# Designing a minibinder for a Ditylum brightwellii cyclin-like protein

The target is a cyclin-like domain-containing protein from Ditylum brightwellii.

Target sequence: MNNSHCEMMNEEVISQLEAMRRQECGPYACCDYLSQQRFDPTECEFGTPTTPQSATWSNKKSQQSTPLRPVSRRKMIAWCYQIVDICGFDHESVDIAVSYLDRFLMTKSGMPALHDRKTYQLVAMTCLYVAIKLFEPEVIDPSIVSHLSRGAYTEEDVTDMEMVILSALQWRVQPPTAMAFVRHFLALADVEERTKNLIVGASRVQIENAVKDYDFISINPSMIAAASILNTARFMDRTSLPDGSRCSLSLVLEQHGSNRLIYGNKMREIRDKLLNTVRNKEVANDQQGASCKVSSPAASNSVQEKRAASPISVQKGPSYIMGSFVSSFSNAFQASGQIWS

Starting binder, the initial reference: GVPVKINVDDLKALSPKQRENLAKNSPTARIIEIFQDEELSDEEKEEEASEAATEIMEEVKDLFGNLSKSKSGETVEDVVDKSDEEILDLIKKA

Folding the sequences together gives this model.
Amino acid sequence: MNNSHCEMMNEEVISQLEAMRRQECGPYACCDYLSQQRFDPTECEFGTPTTPQSATWSNKKSQQSTPLRPVSRRKMIAWCYQIVDICGFDHESVDIAVSYLDRFLMTKSGMPALHDRKTYQLVAMTCLYVAIKLFEPEVIDPSIVSHLSRGAYTEEDVTDMEMVILSALQWRVQPPTAMAFVRHFLALADVEERTKNLIVGASRVQIENAVKDYDFISINPSMIAAASILNTARFMDRTSLPDGSRCSLSLVLEQHGSNRLIYGNKMREIRDKLLNTVRNKEVANDQQGASCKVSSPAASNSVQEKRAASPISVQKGPSYIMGSFVSSFSNAFQASGQIWS
Amino acid sequence: GVPVKINVDDLKALSPKQRENLAKNSPTARIIEIFQDEELSDEEKEEEASEAATEIMEEVKDLFGNLSKSKSGETVEDVVDKSDEEILDLIKKA
Repeated sequence: MNNSHCEMMNEEVISQLEAMRRQECGPYACCDYLSQQRFDPTECEFGTPTTPQSATWSNKKSQQSTPLRPVSRRKMIAWCYQIVDICGFDHESVDIAVSYLDRFLMTKSGMPALHDRKTYQLVAMTCLYVAIKLFEPEVIDPSIVSHLSRGAYTEEDVTDMEMVILSALQWRVQPPTAMAFVRHFLALADVEERTKNLIVGASRVQIENAVKDYDFISINPSMIAAASILNTARFMDRTSLPDGSRCSLSLVLEQHGSNRLIYGNKMREIRDKLLNTVRNKEVANDQQGASCKVSSPAASNSVQEKRAASPISVQKGPSYIMGSFVSSFSNAFQASGQIWS
Repeated sequence: GVPVKINVDDLKALSPKQRENLAKNSPTARIIEIFQDEELSDEEKEEEASEAATEIMEEVKDLFGNLSKSKSGETVEDVVDKSDEEILDLIKKA
């Protein structure tokens, strides 16, 4: 009886995974839309093709005609996570909103937002508003967008933009997220519930950094999910994740993931990219603290002691690295409000 | 304008609660009302919803032009630069 019930639930999870993989390769796929906006030939004046002044001259008339850059996108998504933290909403609602945002910016209707900060900001805020409206239990209305912008946008601006976005997305508003893939993969794995919760949390941290990082724009959510699980497993000890559970998890990812070669070069590249985007956040935070300090000869003297006391060279093994993941983790894990049993 | 196509299957994928929430305070209400009309076939729903969506899009087509216009003395404030305390104050007013 219990085996029959578990097999029926596994079949449902497998069926959902197959549907999600078809969706991520089809209607929910994203492309590198920013690189296609690098150069507009209609902005160039021919006759002096070696002069960059022609491009600068064309941009003189509008401060907000500057094309959207990956750093601008990162800041906007970071703001979305800040909003859901403050409001107590699920961080996954931001992942959904970013699917709307990226897919909208790929369309003809989204082109004005790529070149106008006021329009881009309204689009992003409206995407978050729609995601929250559809996936959170709380009722919100468009006045929150107007208030958050101090009246820069009216409620009508928000509801008009909502219609524009929905039309451009063909009303496809249920993207398969990387976190949904993580949950479905773990549902099939023979792993203790406590350990599943640790993996979910470590995946949440990696995925949020990937969502903010434009370098992941064309990487399928299923691949990001699998990479996040494999990275987490690499840093867990055998007490937390025994060999039998590692084998079960690897088998699930091979059988039901998008990449049957989970130890091949493609997956390794994505795993490394994912670790780098997490590390770059940590390095940037350290450099930000260090850059507040003016250099001095005393700082040069500490080089000898820094070498001898270097945390990296003295720190032992995976437990230190896992501690760093857990520290980044506890904020996202608590804020997400996810209950994984 | 450009005709807008609505696929009934995409609306069916939404939960009843999601359709209810999507219709609130929004021009999308006309689309949701057509979808929920039990007297219409799926083909009739797609035709009427697509026509309504096309009409709504004609009504909002100048949104981007209106957004890019600035009145004398108005500035666009970046939301990304606000502190947590400032955001909390703005939310409380909503």

All structures and binding outcomes here are computed predictions, not measurements.

## I to L at position 91

Problem: For binding, is swapping I to L at position 91, in the binder's fifth helix, an upgrade or a downgrade?

Solution: Neither; it is a predicted sideways move. Binder I91 rests against the target's L148. Leucine keeps that contact and reaches target C87 and I144, while binder A94 lets go of I144. This hydrophobic patch seems to accept either isomer. The reference stands.

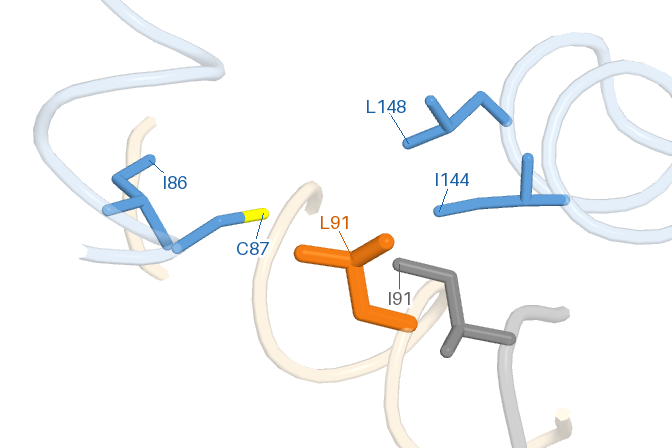
I to L at position 91, with the old side chain gray, the new one orange, and target I86, C87, I144 and L148 blue. These views use one predicted model apiece and draw its polar contacts as dashes; the text goes by what most predictions agree on, which may be fewer bonds.

## D to N at position 10

Problem: Is D to N at position 10, in the first helix, worth pursuing?

Solution: Yes, it is predicted to bind better. Binder D10 forms a salt bridge with the target's R172. Neutral asparagine instead hydrogen-bonds to the backbone of target Q170 and lies against W171. Its amide can donate a hydrogen bond, as a carboxylate cannot, which may outweigh losing both the bridge and binder E77's backbone bond to target Q121. This candidate becomes the reference.

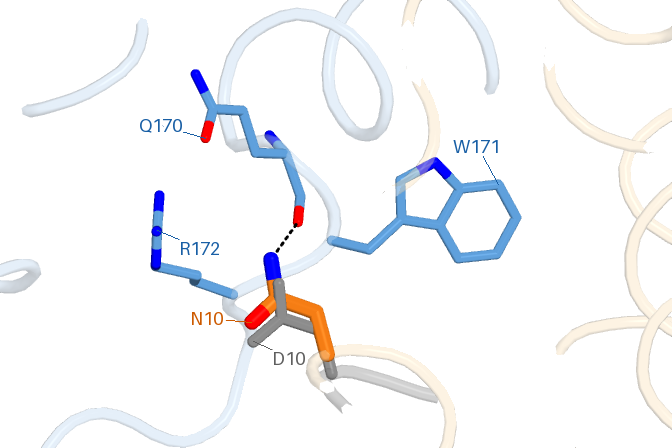
D to N at position 10, with target Q170, W171 and R172.

## F to L at position 64

Problem: I plan to swap F to L at position 64, in the fourth helix. What happens to binding?

Solution: Predicted binding stays put. The binder's ring spans target P112, T119, M161 and V164, whereas the smaller leucine reaches only M161. Binder L22 and T28 also leave target W171. The contacts do not explain why these losses cost so little. The reference keeps F64.

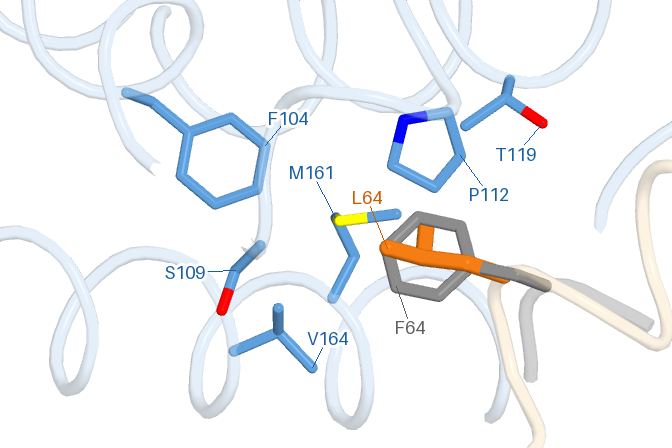
F to L at position 64, with target P112, T119, M161 and V164.

## A to R at position 53

Problem: Could you tell me whether A to R at position 53, in the fourth helix, gains or loses affinity?

Solution: It loses predicted affinity. Binder A53 only grazes the target's M163. Arginine lies against M163 and S167 and hydrogen-bonds to the latter, but binder L22 and T28 lose target W171. Its bulk may unsettle nearby packing, though the same losses are tolerated with leucine at 64. Alanine stays.

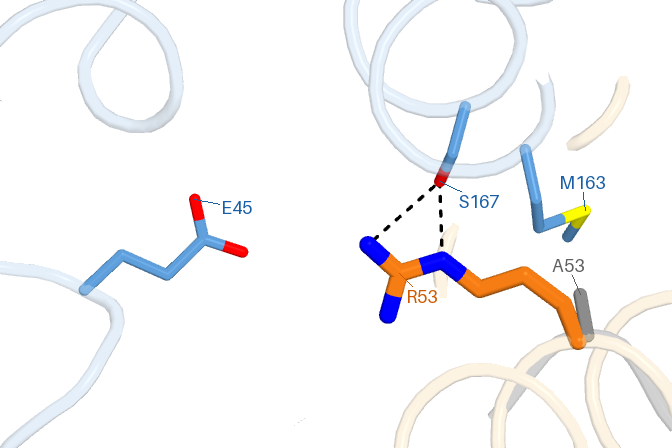
A to R at position 53, with target M163 and S167.

## L to K at position 22

Problem: Is complex formation favored or disfavored by L to K at position 22, in the second helix?

Solution: Strongly disfavored, in the prediction. Binder L22 nestles among target L134, L166 and W171, its backbone bonded to K133. The lysine candidate cannot be placed reliably, so its contacts are unknown. Burying a charge in this hydrophobic pocket is probably costly. The reference keeps leucine.

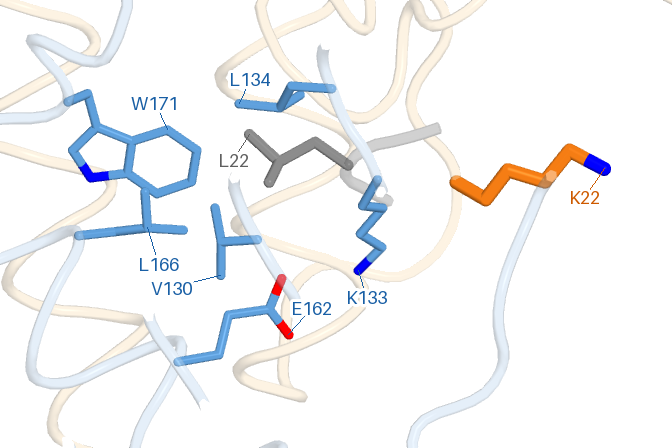
L to K at position 22, laid onto the reference's pose, with target K133, L134, L166 and W171.

## S to Q at position 70

Problem: Is S to Q at position 70, in a binder loop, an upgrade or a downgrade?

Solution: Neither, as modelled. Serine hydrogen-bonds to the target's K118, and glutamine holds the same partner through its backbone. The longer side chain finds nothing new, and the reference is unchanged.

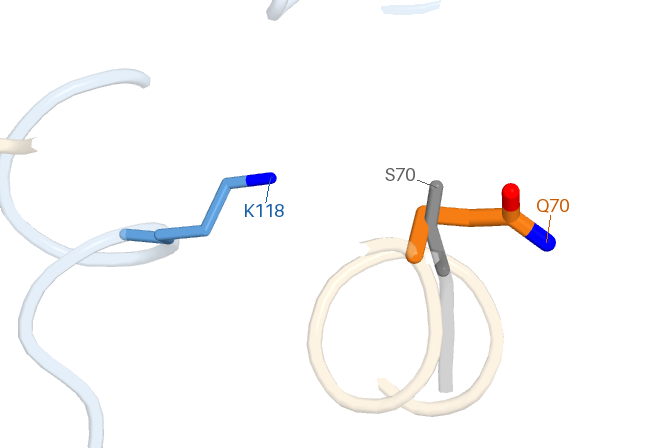
S to Q at position 70, with target K118.

## V to I at position 79

Problem: Is V to I at loop position 79 worth pursuing?

Solution: Not for binding, which is predicted to be about the same. Both binder residues touch target W79 and S149 and make a backbone hydrogen bond to W79, though isoleucine loses target Q121. Either branched side chain seems adequate, and valine stays.

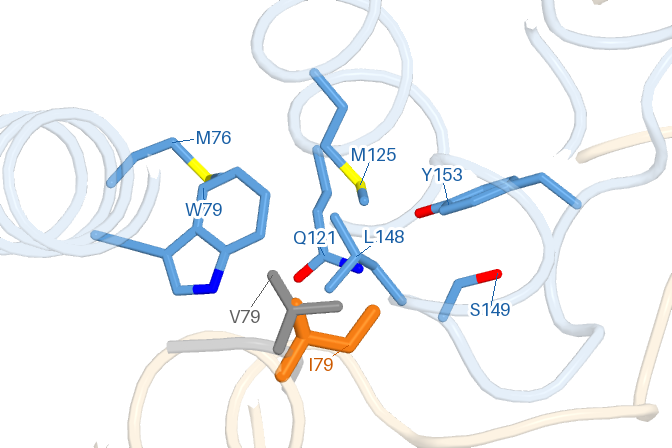
V to I at position 79, with target W79, Q121 and S149.

## L to Q at position 14, Q to D at 18, L to N at 63

Problem: Suppose I introduce L to Q at position 14, Q to D at 18 and L to N at 63. What happens to binding?

Solution: Predicted binding falls sharply, and no trustworthy arrangement emerges. In the reference, loop residue L14 touches target Q174, and second-helix Q18 hydrogen-bonds to target Q174 and the L134 backbone. Fourth-helix L63 covers target D157, D160 and M161. Removing hydrophobic surface and shortening a hydrogen-bond donor into an acid could each hurt, but the blame cannot be divided. None is kept.

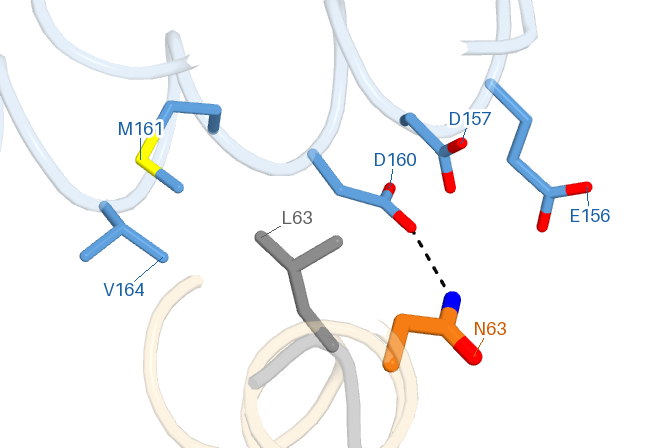
L to N at position 63, with target D157, D160 and M161.

## D to W at position 84

Problem: Does D to W at position 84, in the fifth helix, gain or lose affinity?

Solution: It is expected to lose affinity. Binder D84 hydrogen-bonds to target Q82 and touches I86. Tryptophan touches both but drops the bond. Binder I91 gains target I86, yet V79 loses its backbone bond to target W79, and I87 and L90 lose target Q82 and R150 respectively. The large ring may displace this stretch, and aspartate stays.

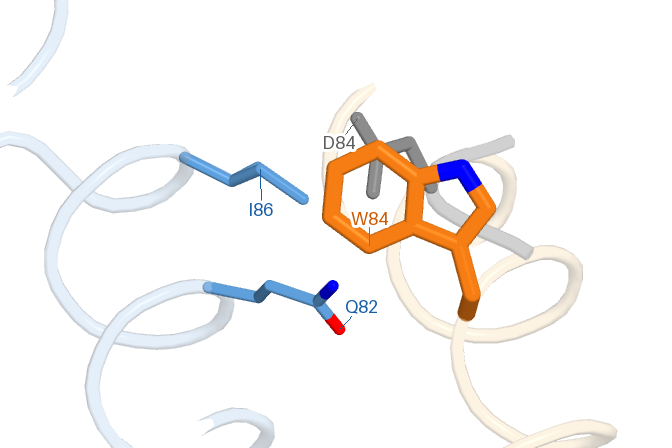
D to W at position 84, with target Q82 and I86.

## L to F at position 22, T to I at 28, V to F at 60

Problem: Do L to F at position 22, T to I at 28 and V to F at 60 together favor or disfavor the complex?

Solution: They strongly disfavor it, by prediction. Binder F22 keeps leucine's partners. Third-helix I28 adds target E162, M163 and L166 to W171, and fourth-helix F60 adds target M163 to D160. Meanwhile binder K24, N25 and P27 lose target K133, P142 and T159 respectively. Crowding is plausible, though no single swap can be blamed. The reference stands.

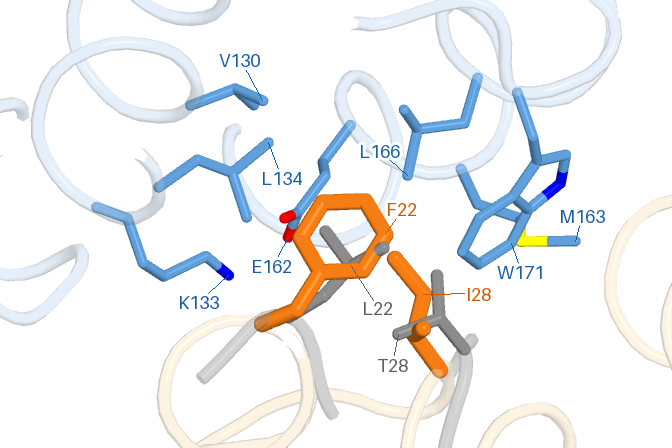
L to F at position 22 and T to I at 28, with target L134, E162, M163, L166 and W171.

## I to V at position 87

Problem: Is I to V at position 87, in the fifth helix, an upgrade or a downgrade?

Solution: A sideways move, as computed. Binder I87 touches target Q82, I83 and I86, while the shorter valine retains only I86. The extra reach appears dispensable, but the reference keeps isoleucine.

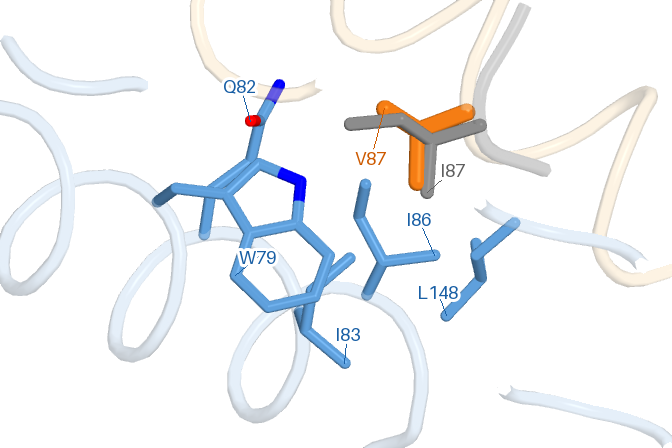
I to V at position 87, with target Q82, I83 and I86.

## V to N at position 60

Problem: Is V to N at position 60, in the fourth helix, worth pursuing?

Solution: No, it is predicted to bind worse. Both residues sit against the target's D160, but asparagine makes no hydrogen bond to repay covering its polar amide. Binder V4 gains target S167, while N25 and L63 lose target P142 and D157. A small nonpolar side chain seems better suited, and valine stays.

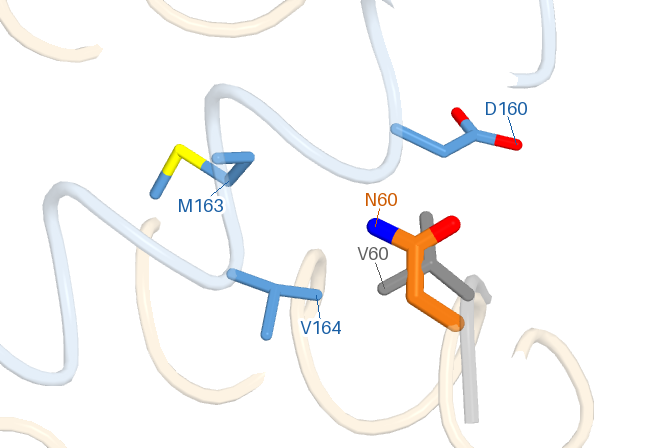
V to N at position 60, with target D160, M163 and V164.

## P to K at position 27, S to R at 70, K to M at 82

Problem: I plan P to K at position 27, S to R at 70 and K to M at 82. What happens to binding?

Solution: Predicted binding increases. In the third helix, binder K27 trades proline's contact with target T159 for a salt bridge to D160. Binder R70 holds target K118 through its backbone, bonds to the A152 backbone and forms a salt bridge with D157. Loop residue M82 still touches target R150, without lysine's like charge, and gains a backbone bond to target Q82.

Elsewhere, binder N25 gains target T159, while L22 loses L166 and its bond to K133. Better charge matching is a likely explanation, though no swap is isolated. All three enter the reference.

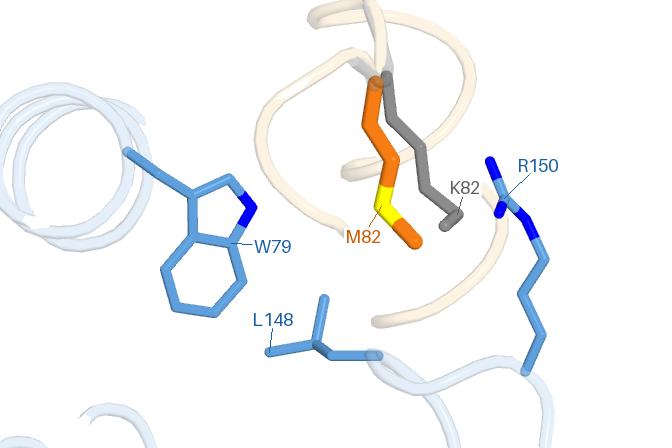
K to M at position 82, with target W79, L148 and R150.

## L to I at position 67, D to T at 78, I to W at 87

Problem: Would L to I at position 67, D to T at 78 and I to W at 87 gain or lose affinity?

Solution: Neither gain nor loss is predicted. Fourth-helix I67 keeps target T119, L122 and Y153 and adds K118 and D157. Loop residue T78 gives up the salt bridge to target R117, and binder W87 exchanges target Q82, I83 and I86 for W79. These changes may cancel, or each may matter little. The reference stands.

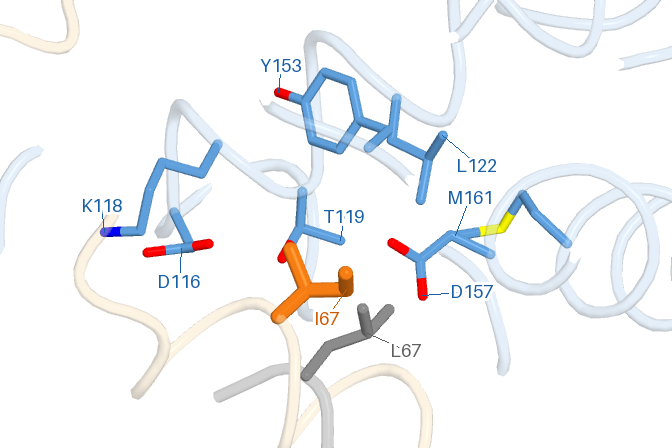
L to I at position 67, with target K118, T119, L122, Y153 and D157.

## N to F at position 21, K to N at 27, V to E at 60

Problem: Is the complex favored or disfavored by N to F at position 21, K to N at 27 and V to E at 60?

Solution: Disfavored, as modelled. Second-helix F21 still touches target K133 and V139 but loses asparagine's side-chain bond to the K133 backbone. Binder N27 touches target M163 instead of pairing with D160, and binder E60 puts a negative charge beside that same aspartate. Replacing attraction with repulsion probably hurts, though the effects are inseparable. None is carried forward.

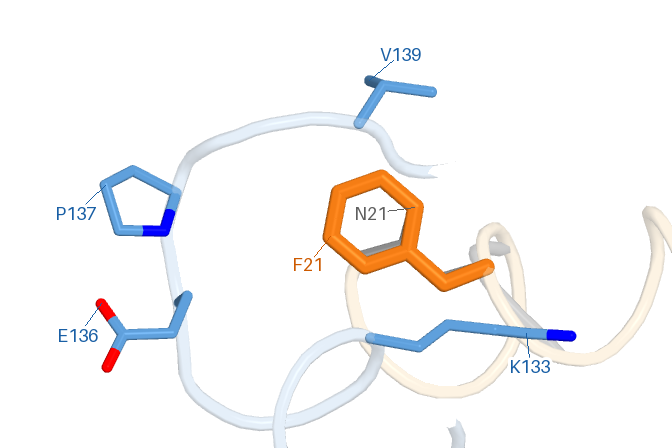
N to F at position 21, with target K133 and V139.

## The resulting design

The best design carries D to N at position 10, P to K at 27, S to R at 70 and K to M at 82. It is predicted to bind far better than the start, with a confidently modelled interface.

Final sequence: GVPVKINVDNLKALSPKQRENLAKNSKTARIIEIFQDEELSDEEKEEEASEAATEIMEEVKDLFGNLSKRKSGETVEDVVDMSDEEILDLIKKA

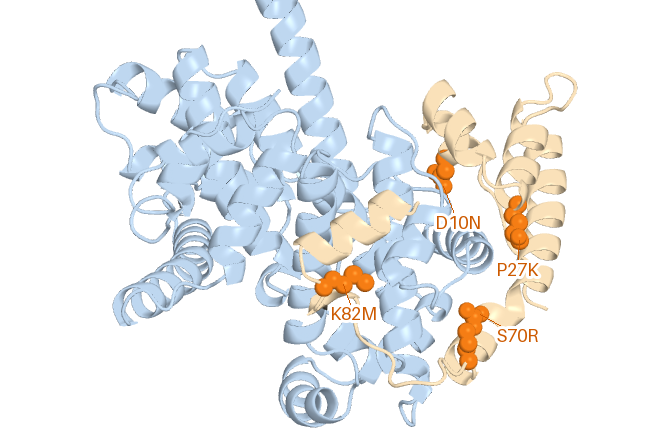
The final complex, with the target pale blue, the binder pale orange and the changed side chains as orange spheres.

## What this target wants

The predictions favor hydrophobic cover around the target's W171 and L134, including binder I6, L11 and L22, with neutral N10 and Q18 supplying hydrogen bonds. Along the fourth helix they favor small A53 and nonpolar V60, while binder positions 64, 79, 87 and 91 tolerate conservative hydrophobic swaps.

As a set, they favor positive side chains at binder 27 and 70, facing target D160 and D157, and a neutral one at 82, beside target R150.

They disfavor lysine at binder 22, arginine at 53, asparagine at 60 and tryptophan at 84. Combinations that crowd 22, 28 and 60, make 14, 18 and 63 more polar, or put an acid beside target D160 also fare poorly. Here, matching the local chemistry appears to count for more than adding contacts.